Computed substitution analysis of a nanobody directed at an OmpH family outer membrane protein

The target was an OmpH family outer membrane protein from a Xanthomonadales bacterium; the sequence studied may represent one domain of it. Proteins of this family are generally known as periplasmic chaperones for outer membrane proteins. The binder was a nanobody, a single antibody domain that contacts its target mainly through three loops, CDR1 to CDR3. Structures and binding outcomes alike were computed, and no measurement has confirmed them.

Target sequence: MNIFRHILPACIIIIVATHSYAKKEEVDEVQEVQKLLGKAYELNYVDAAPVEISFIEKKIIQAKEFKEKRKKRDFSQIIAEIKADLKIVKKRYEINQLQKQLSHLKQSNIESQRILDDLQGQLQ

Starting nanobody sequence: EVKLVESGGGLVQPGGSLRLSCAASGSLSSFYIVGWYRQTPGKQRDLVADIFGLGITKYGDSVKGRFTISRDNTKNTVYLQMNSLKPEDTAVYYCYGLGGGGIKYWGQGTQVTVSS

This is the structural model for those sequences.
Amino acid sequence: MNIFRHILPACIIIIVATHSYAKKEEVDEVQEVQKLLGKAYELNYVDAAPVEISFIEKKIIQAKEFKEKRKKRDFSQIIAEIKADLKIVKKRYEINQLQKQLSHLKQSNIESQRILDDLQGQLQ
Amino acid sequence: EVKLVESGGGLVQPGGSLRLSCAASGSLSSFYIVGWYRQTPGKQRDLVADIFGLGITKYGDSVKGRFTISRDNTKNTVYLQMNSLKPEDTAVYYCYGLGGGGIKYWGQGTQVTVSS
């Protein structure tokens, strides 16, 4: 039964559609990692990890070849490598952002101390 | 500033073919991703196809096997070959590019109408 328990034909159709959609997503791992790579580009991760991004693109090309040639073991291994590389890219970006935040905080502390010293000199 | 200009849209019968072109005013190789989205009135833009730096392609499920994206960096142009067109493919087709800094660039769109 779909969300309306009394519509059996619609429930059957919805169940078939959702099972097909879920099964297709589980089988199409190349599309999954391509989507993640697209997100990495959108989030500008490439500035932090340009070499790793280039390797991911090459590995996706290899993954498509292994899938086409039905090399299941090689395909599973390279998909796992791509996912690991995407985690490294995210980590490099997070480190770069933290380093920028640290640099900005150091500058802010210096300026705040300068303002405090100037105010204390004027009134105290 | 980079501009994207679409051409090649029009009216075609079901089962027909069209080829869309998108000309970039700057170097196409400066985009990480170039591609096509489409939009029908009242709906969000849907991915049709895109192509990544080393030539990796991605297609929407409804167009896979019928449409082919390609690019020619020497002409600064990306193409969408649309075969076996269906009425459901009727939409405004937008060229897009994703450039440095995560900046998205959009064309003005070209109408594709599939009707008998």

Residues were numbered sequentially along each chain. The site considered here was largely helical. One stretch of the target contributed Gln34, Leu37, Gly38, Tyr41, Glu42 and Val46, with Asn44 in a loop, and a second contributed Ser54, Glu57, Ile60, Ile61 and Lys64. It therefore offered apolar and aromatic surface beside the acidic residues Glu42 and Glu57. The starting nanobody had no reliably predicted pose. Each variant was compared with the best design to that point, called the reference.

1. The first variant carried G53K in CDR2. Because the starting pose was uncertain, the contacts of the binder's Gly53 could not be stated. The variant ranked better than the starting design and became the reference. Lys53 lay near the target's Glu57 with only slight contact, and the attraction between opposite charges may have contributed.

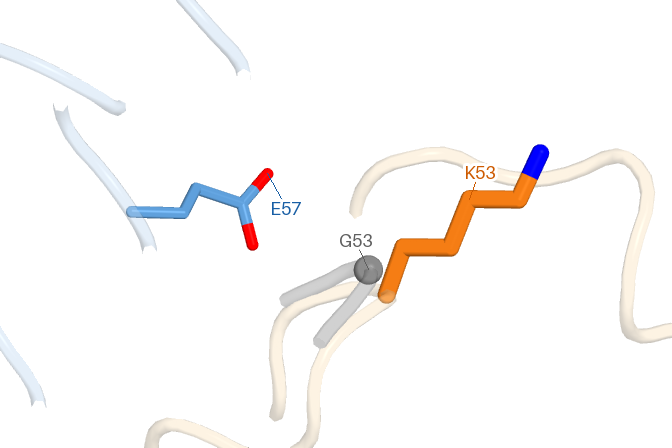
Close-up of G53K with the target's Glu57; the old side chain is gray, the new one orange and the target residue blue. Dashes in these pictures mark polar contacts in a single prediction; the discussion ignores those that don't recur across predictions.

2. Two substitutions were combined, Y32H in CDR1 and F52Y in CDR2. In the reference, the binder's Tyr32 packed against Tyr41 and Val46 of the target, while Phe52 packed against Leu37, Gly38, Tyr41 and Glu57. The pair was predicted to diminish binding, and the reference was kept. The new contacts could not be read with confidence. Both changes added polarity to a largely apolar contact, a possible reason, but their effects were not separated.

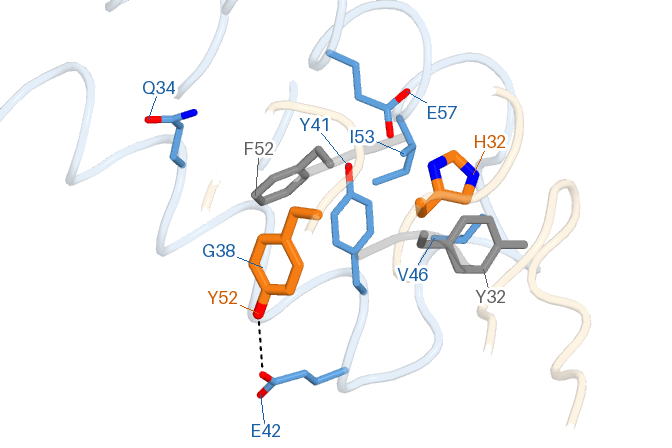
Close-up of Y32H and F52Y with target residues including Tyr41, Val46 and Glu57.

3. The next variant carried G102Y in CDR3. The binder's Gly102 had made light contact with Tyr41, Glu42 and Asn44 of the target. The variant ranked far worse, so Gly102 was retained. No dependable pose was obtained for Tyr102; a bulky side chain may have been difficult to fit where glycine had sat close to the target.

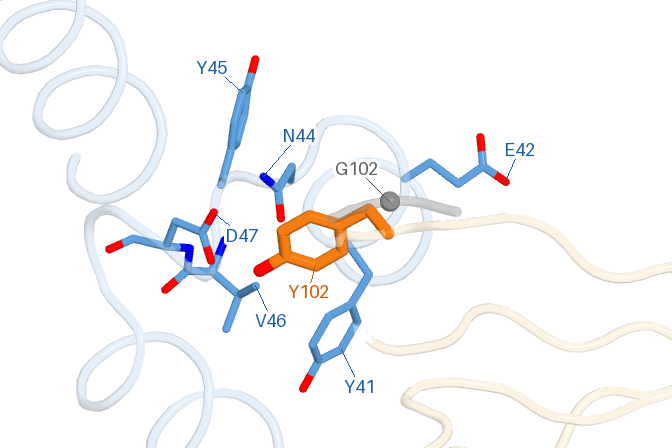
Close-up of G102Y, laid onto the earlier design's pose, with target residues including Tyr41, Glu42 and Asn44.

4. F52H was then examined alone. It replaced the CDR2 phenylalanine that packed against Leu37, Gly38, Tyr41 and Glu57 of the target. The substitution was predicted to destabilize the complex strongly, and Phe52 stayed in the reference. The position of His52 was not predicted reliably. Its smaller, more polar ring was probably a poorer match for this mostly apolar surface.

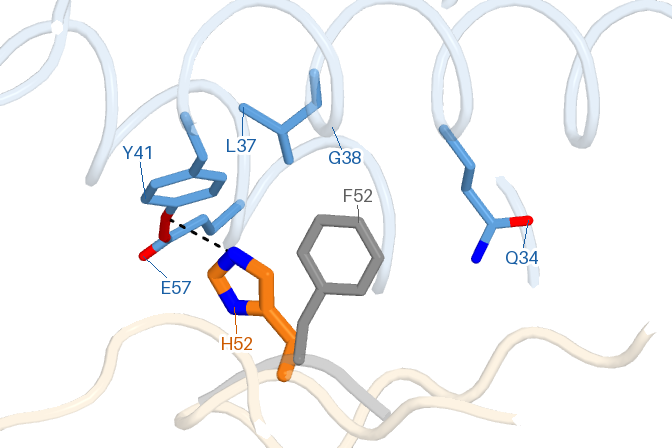
Close-up of F52H with Gln34, Leu37, Gly38, Tyr41 and Glu57 of the target.

5. Y32R replaced the CDR1 tyrosine that packed against the target's Tyr41 and Val46. Predicted binding fell far below that of the reference, which was left unchanged. Arg32 had no trustworthy placement, but exchanging an aromatic ring for a flexible, charged chain would be expected to weaken apolar packing.

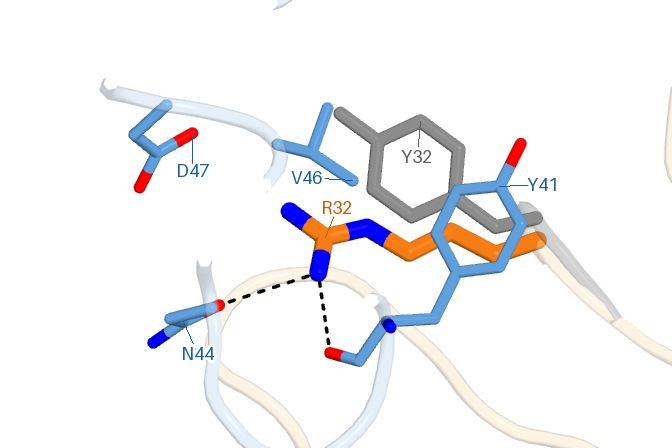
Close-up of Y32R with Tyr41, Asn44, Val46 and Asp47 of the target.

6. L54N in CDR2 was paired with G102A in CDR3. The binder's Leu54 had packed against Glu57 and Lys58 of the target, and its backbone had hydrogen-bonded to Glu57; Gly102 had lightly touched Tyr41, Glu42 and Asn44. The pair was expected to hurt binding severely and was not carried forward. With no clear pose, the contacts did not show which substitution was responsible.

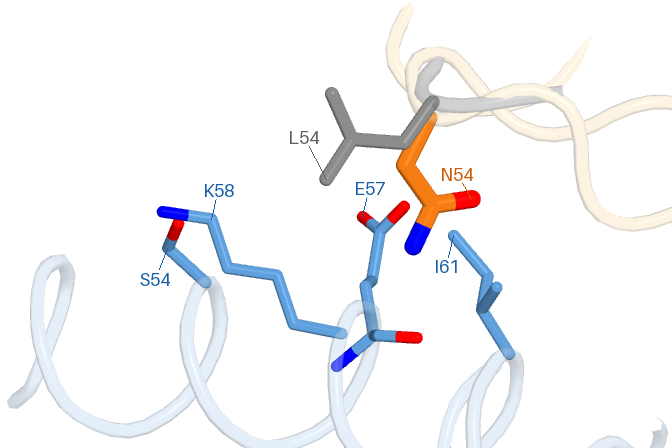
Close-up of L54N, laid onto the earlier design's pose, with Ser54, Glu57, Lys58 and Ile61 of the target.

7. K104H altered a CDR3 lysine that packed against the target's Glu42 and formed a salt bridge with it. The variant scored below the reference in predicted binding, and Lys104 was kept. His104 could not be placed confidently. Histidine is shorter than lysine and often uncharged near neutral pH, so a weaker charge interaction with Glu42 was a plausible cause.

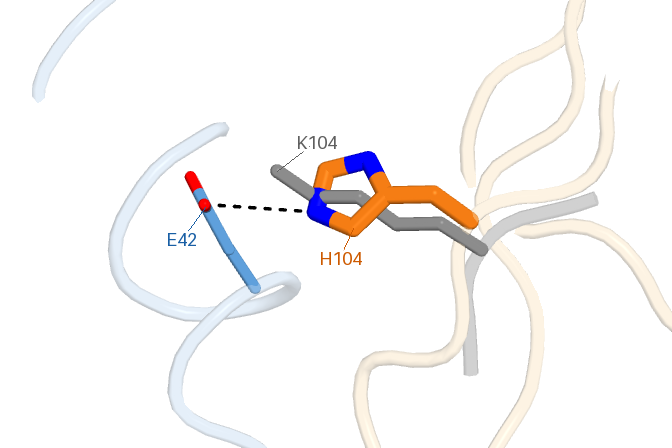
Close-up of K104H with the target's Glu42.

8. G99M introduced a long side chain in CDR3 at a glycine that had no lasting contact with the target. It was predicted to destabilize the complex, and Gly99 was retained. Met99 had no confident placement either, so the contacts did not explain the result.

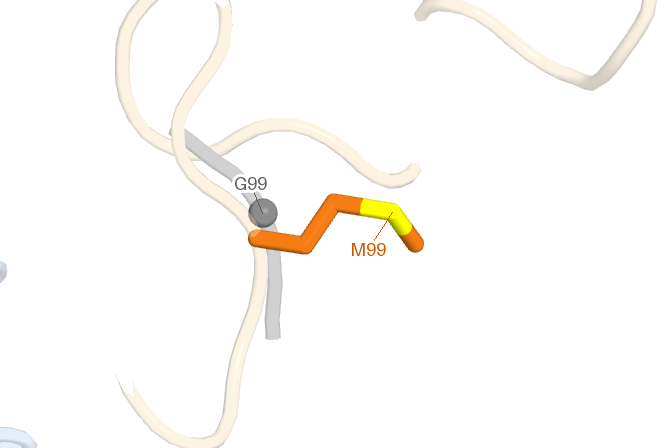
Close-up of G99M, with no target residue close enough to be drawn.

9. K58N in CDR2 was combined with L98I in CDR3. The binder's Lys58 had packed against the target's Gln34, and Leu98 against Tyr41 and Glu42. Together the substitutions were predicted to boost binding, and both entered the reference. Asn58 touched Gln34 only lightly, Ile98 kept the packing of Leu98, and the binder's Leu54 no longer packed against the target's Lys58. These contacts did not account for the gain, nor could it be assigned to either substitution.

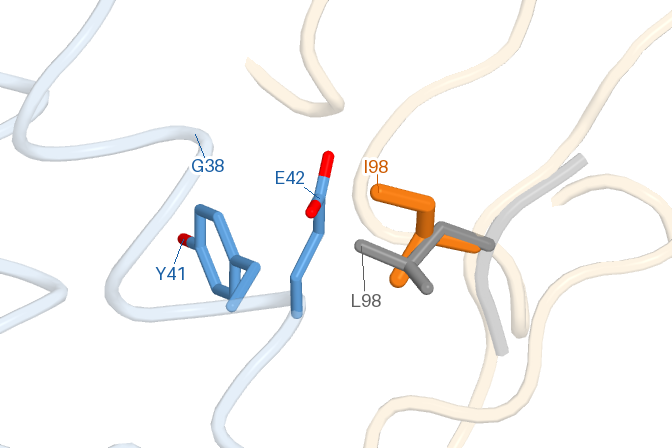
Close-up of L98I with Gly38, Tyr41 and Glu42 of the target.

10. F52L tested an aliphatic side chain in CDR2. In the new reference, the binder's Phe52 packed against Leu37 and Tyr41 of the target. The variant ranked far worse and was set aside. No firm pose was available for Leu52. Although leucine is apolar, it lacks the broad aromatic face of phenylalanine, which may have mattered here.

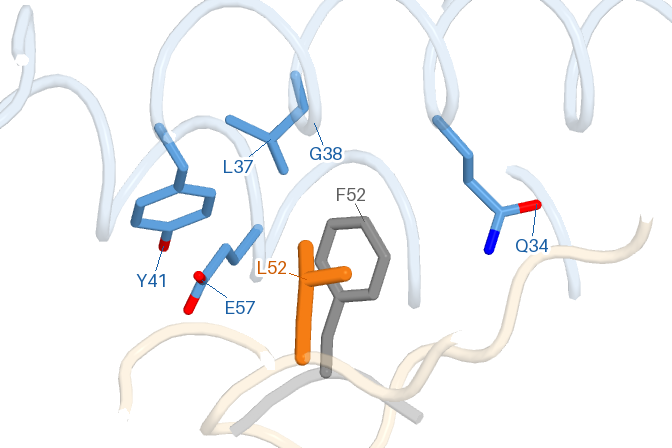
Close-up of F52L with Gln34, Leu37, Gly38, Tyr41 and Glu57 of the target.

11. I98Y placed an aromatic residue in CDR3, where the binder's Ile98 had packed against Tyr41 and Glu42 of the target. Predicted binding was essentially unchanged, and Ile98 was retained. Tyr98 packed against Tyr41, Asn44 and Val46 and hydrogen-bonded to Asn44. Elsewhere, the backbone of Lys53 gained a hydrogen bond to Glu57 and Leu54 packed against the target's Lys58 and Ile61, but Lys104 lost its salt bridge with Glu42. The gains and the loss may have offset one another.

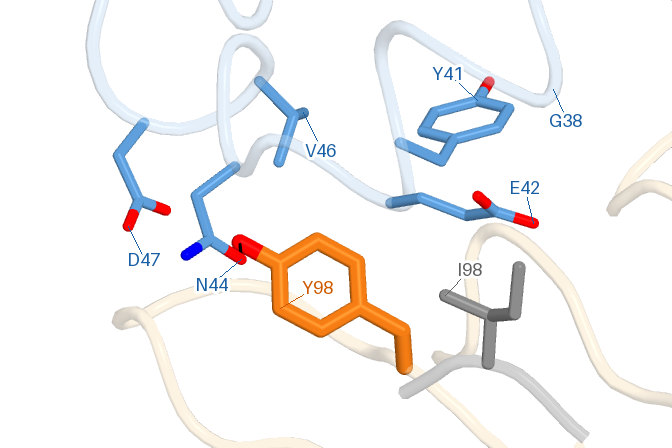
Close-up of I98Y with target residues including Tyr41, Asn44 and Val46.

12. I33M changed a CDR1 isoleucine that packed against the target's Tyr41. The substitution was expected to hurt binding, and the reference stood. Met33 made only marginal contact with Gly38 and Tyr41, and its greater flexibility may have suited the position less well. The Lys104 salt bridge with Glu42 was also lost, despite the same gains at Lys53 and Leu54 as in the preceding variant.

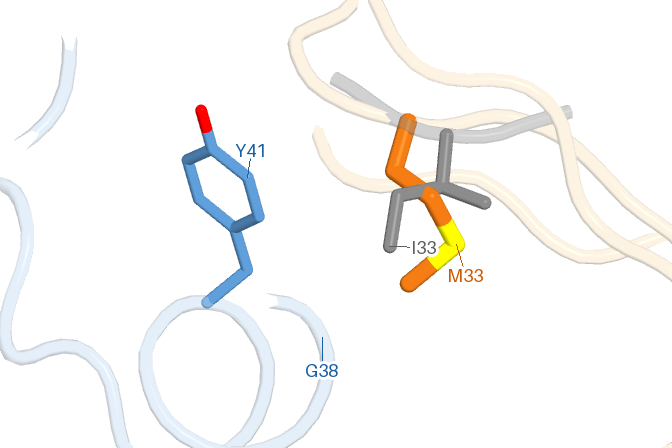
Close-up of I33M with Gly38 and Tyr41 of the target.

13. F52G in CDR2 was combined with G102R in CDR3. The binder's Phe52 had packed against Leu37 and Tyr41, and Gly102 had made light contact with Tyr41, Glu42 and Asn44. The pair was predicted to diminish binding greatly, and neither substitution was adopted. No secure pose remained to interpret. Removing the aromatic side chain at position 52 would eliminate its packing, but the contribution of Arg102 could not be isolated.

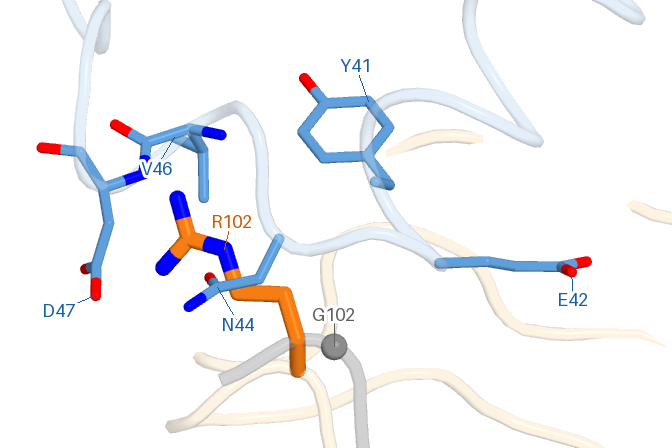
Close-up of G102R, laid onto the earlier design's pose, with target residues including Tyr41, Glu42 and Asn44.

14. Y32F in CDR1 was paired with Y96I in CDR3. The binder's Tyr32 had packed against Tyr41 and Val46 of the target, whereas Tyr96 had no steady contact with it. The pair scored level with the reference in predicted binding and was not carried forward. Phe32 preserved the packing of Tyr32, suggesting that the aromatic ring mattered more than the hydroxyl group; Ile96 still made no steady contact.

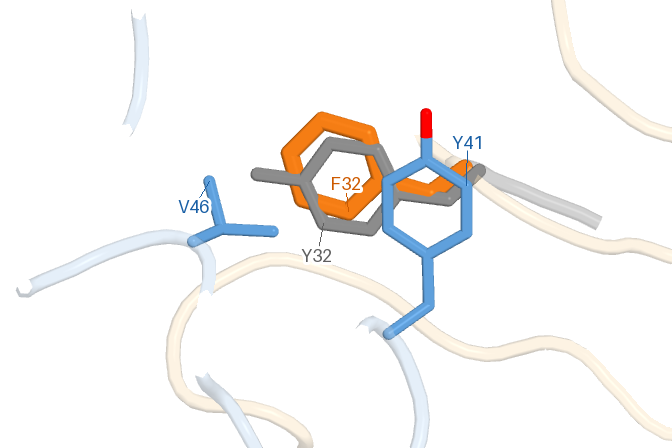
Close-up of Y32F with Tyr41 and Val46 of the target.

15. L54Y enlarged a CDR2 side chain that packed against the target's Glu57, to which the residue's backbone also hydrogen-bonded. It was predicted to stabilize the complex, and Tyr54 entered the reference. The backbone bond persisted while the packing extended to Ser54, consistent with the larger side chain covering more surface. Asn58 also gained a hydrogen bond to Gln34, although Ile98 lost its packing against Tyr41.

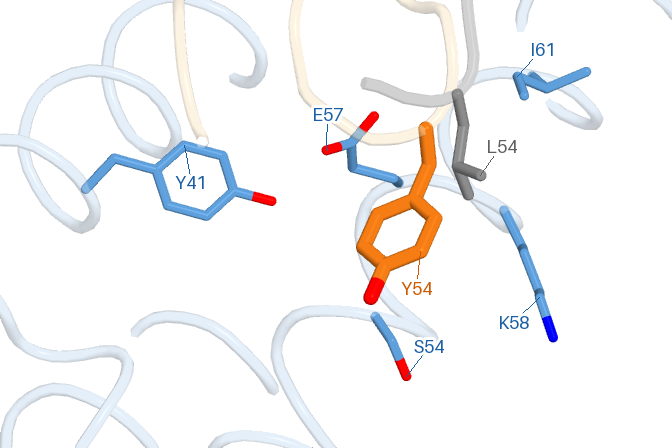
Close-up of L54Y with Tyr41, Ser54, Glu57, Lys58 and Ile61 of the target.

16. I56V shortened a CDR2 side chain that packed against Gln34, Glu57 and Ile60 of the target. The variant ranked better, and Val56 joined the reference. It kept all of that packing and added a backbone hydrogen bond to Glu57. The slightly smaller side chain may have allowed a closer approach.

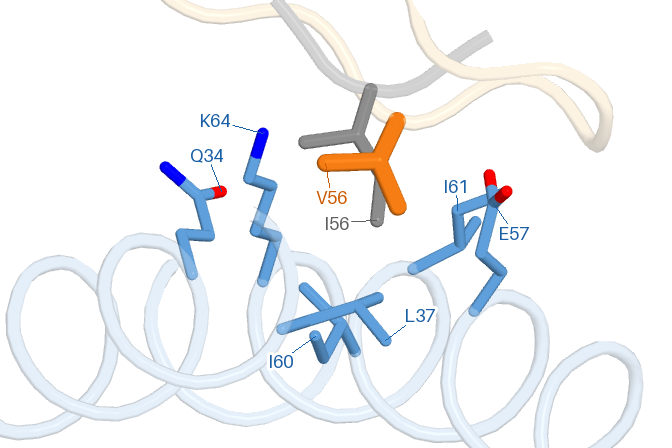
Close-up of I56V with target residues including Gln34, Glu57 and Ile60.

17. Y54L restored leucine at position 54 in the presence of Val56. The binder's Tyr54 had packed against Ser54 and Glu57 of the target, with a backbone hydrogen bond to Glu57. Predicted binding fell far below the reference, and Tyr54 was kept. Leu54 retained the backbone bond and packed against Glu57 and Lys58, but the backbone bonds from Gly55 and Val56 to Glu57 disappeared. Their loss offers a likely reason, even though Lys64 gained a salt bridge with Asp28 and Ile98 again packed against Tyr41.

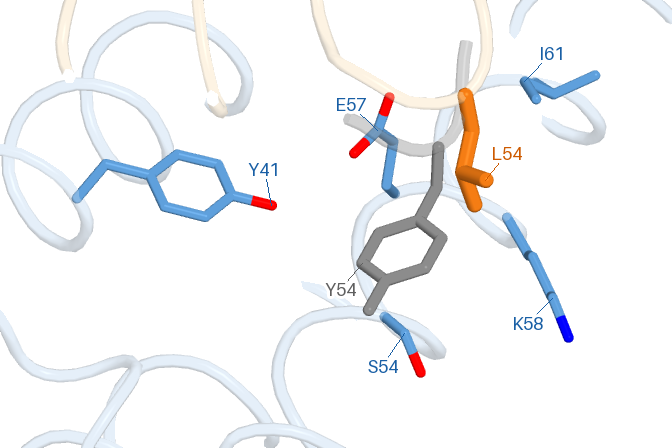
Close-up of Y54L with Tyr41, Ser54, Glu57, Lys58 and Ile61 of the target.

The best design overall was therefore the variant carrying G53K, L54Y, I56V, K58N and L98I. It ranked far better than the starting nanobody, and its interface was predicted with confidence.

Final nanobody sequence: EVKLVESGGGLVQPGGSLRLSCAASGSLSSFYIVGWYRQTPGKQRDLVADIFKYGVTNYGDSVKGRFTISRDNTKNTVYLQMNSLKPEDTAVYYCYGIGGGGIKYWGQGTQVTVSS

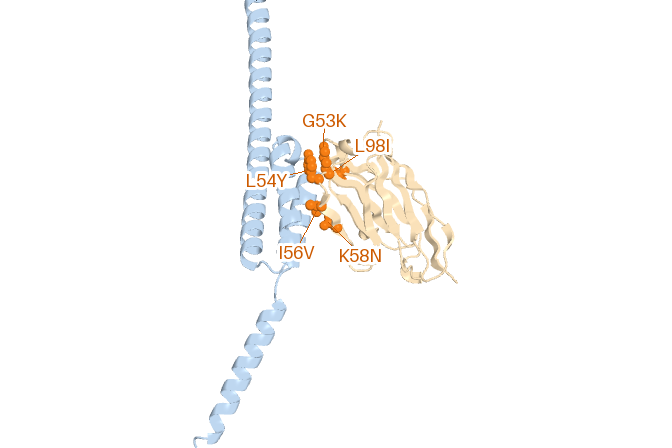
The whole final complex, with the target pale blue, the binder pale orange and the side chains that differ from the start shown as orange spheres.

For this target, the predictions favored a binder centered on CDR2. Phe52 was best left intact: histidine and leucine each ranked far worse alone, and tyrosine and glycine failed to help within pairs. Around it, the backbone of residues 53 to 56 hydrogen-bonded to the target's Glu57. Lysine was favored over glycine at position 53, tyrosine over leucine at 54, and valine over isoleucine at 56.

In CDR1, position 32 called for an aromatic ring against Tyr41 and Val46 rather than a charged chain, and Ile33 was preferred to methionine. In CDR3, Lys104 suited the acidic Glu42 better than histidine did. Position 98 accepted isoleucine or tyrosine about equally, while the benefit of Ile98 and Asn58 was established only for the two together. The predictions also advised against methionine at Gly99 and tyrosine at Gly102; alanine and arginine at 102 remained unresolved because each was tested only alongside another substitution.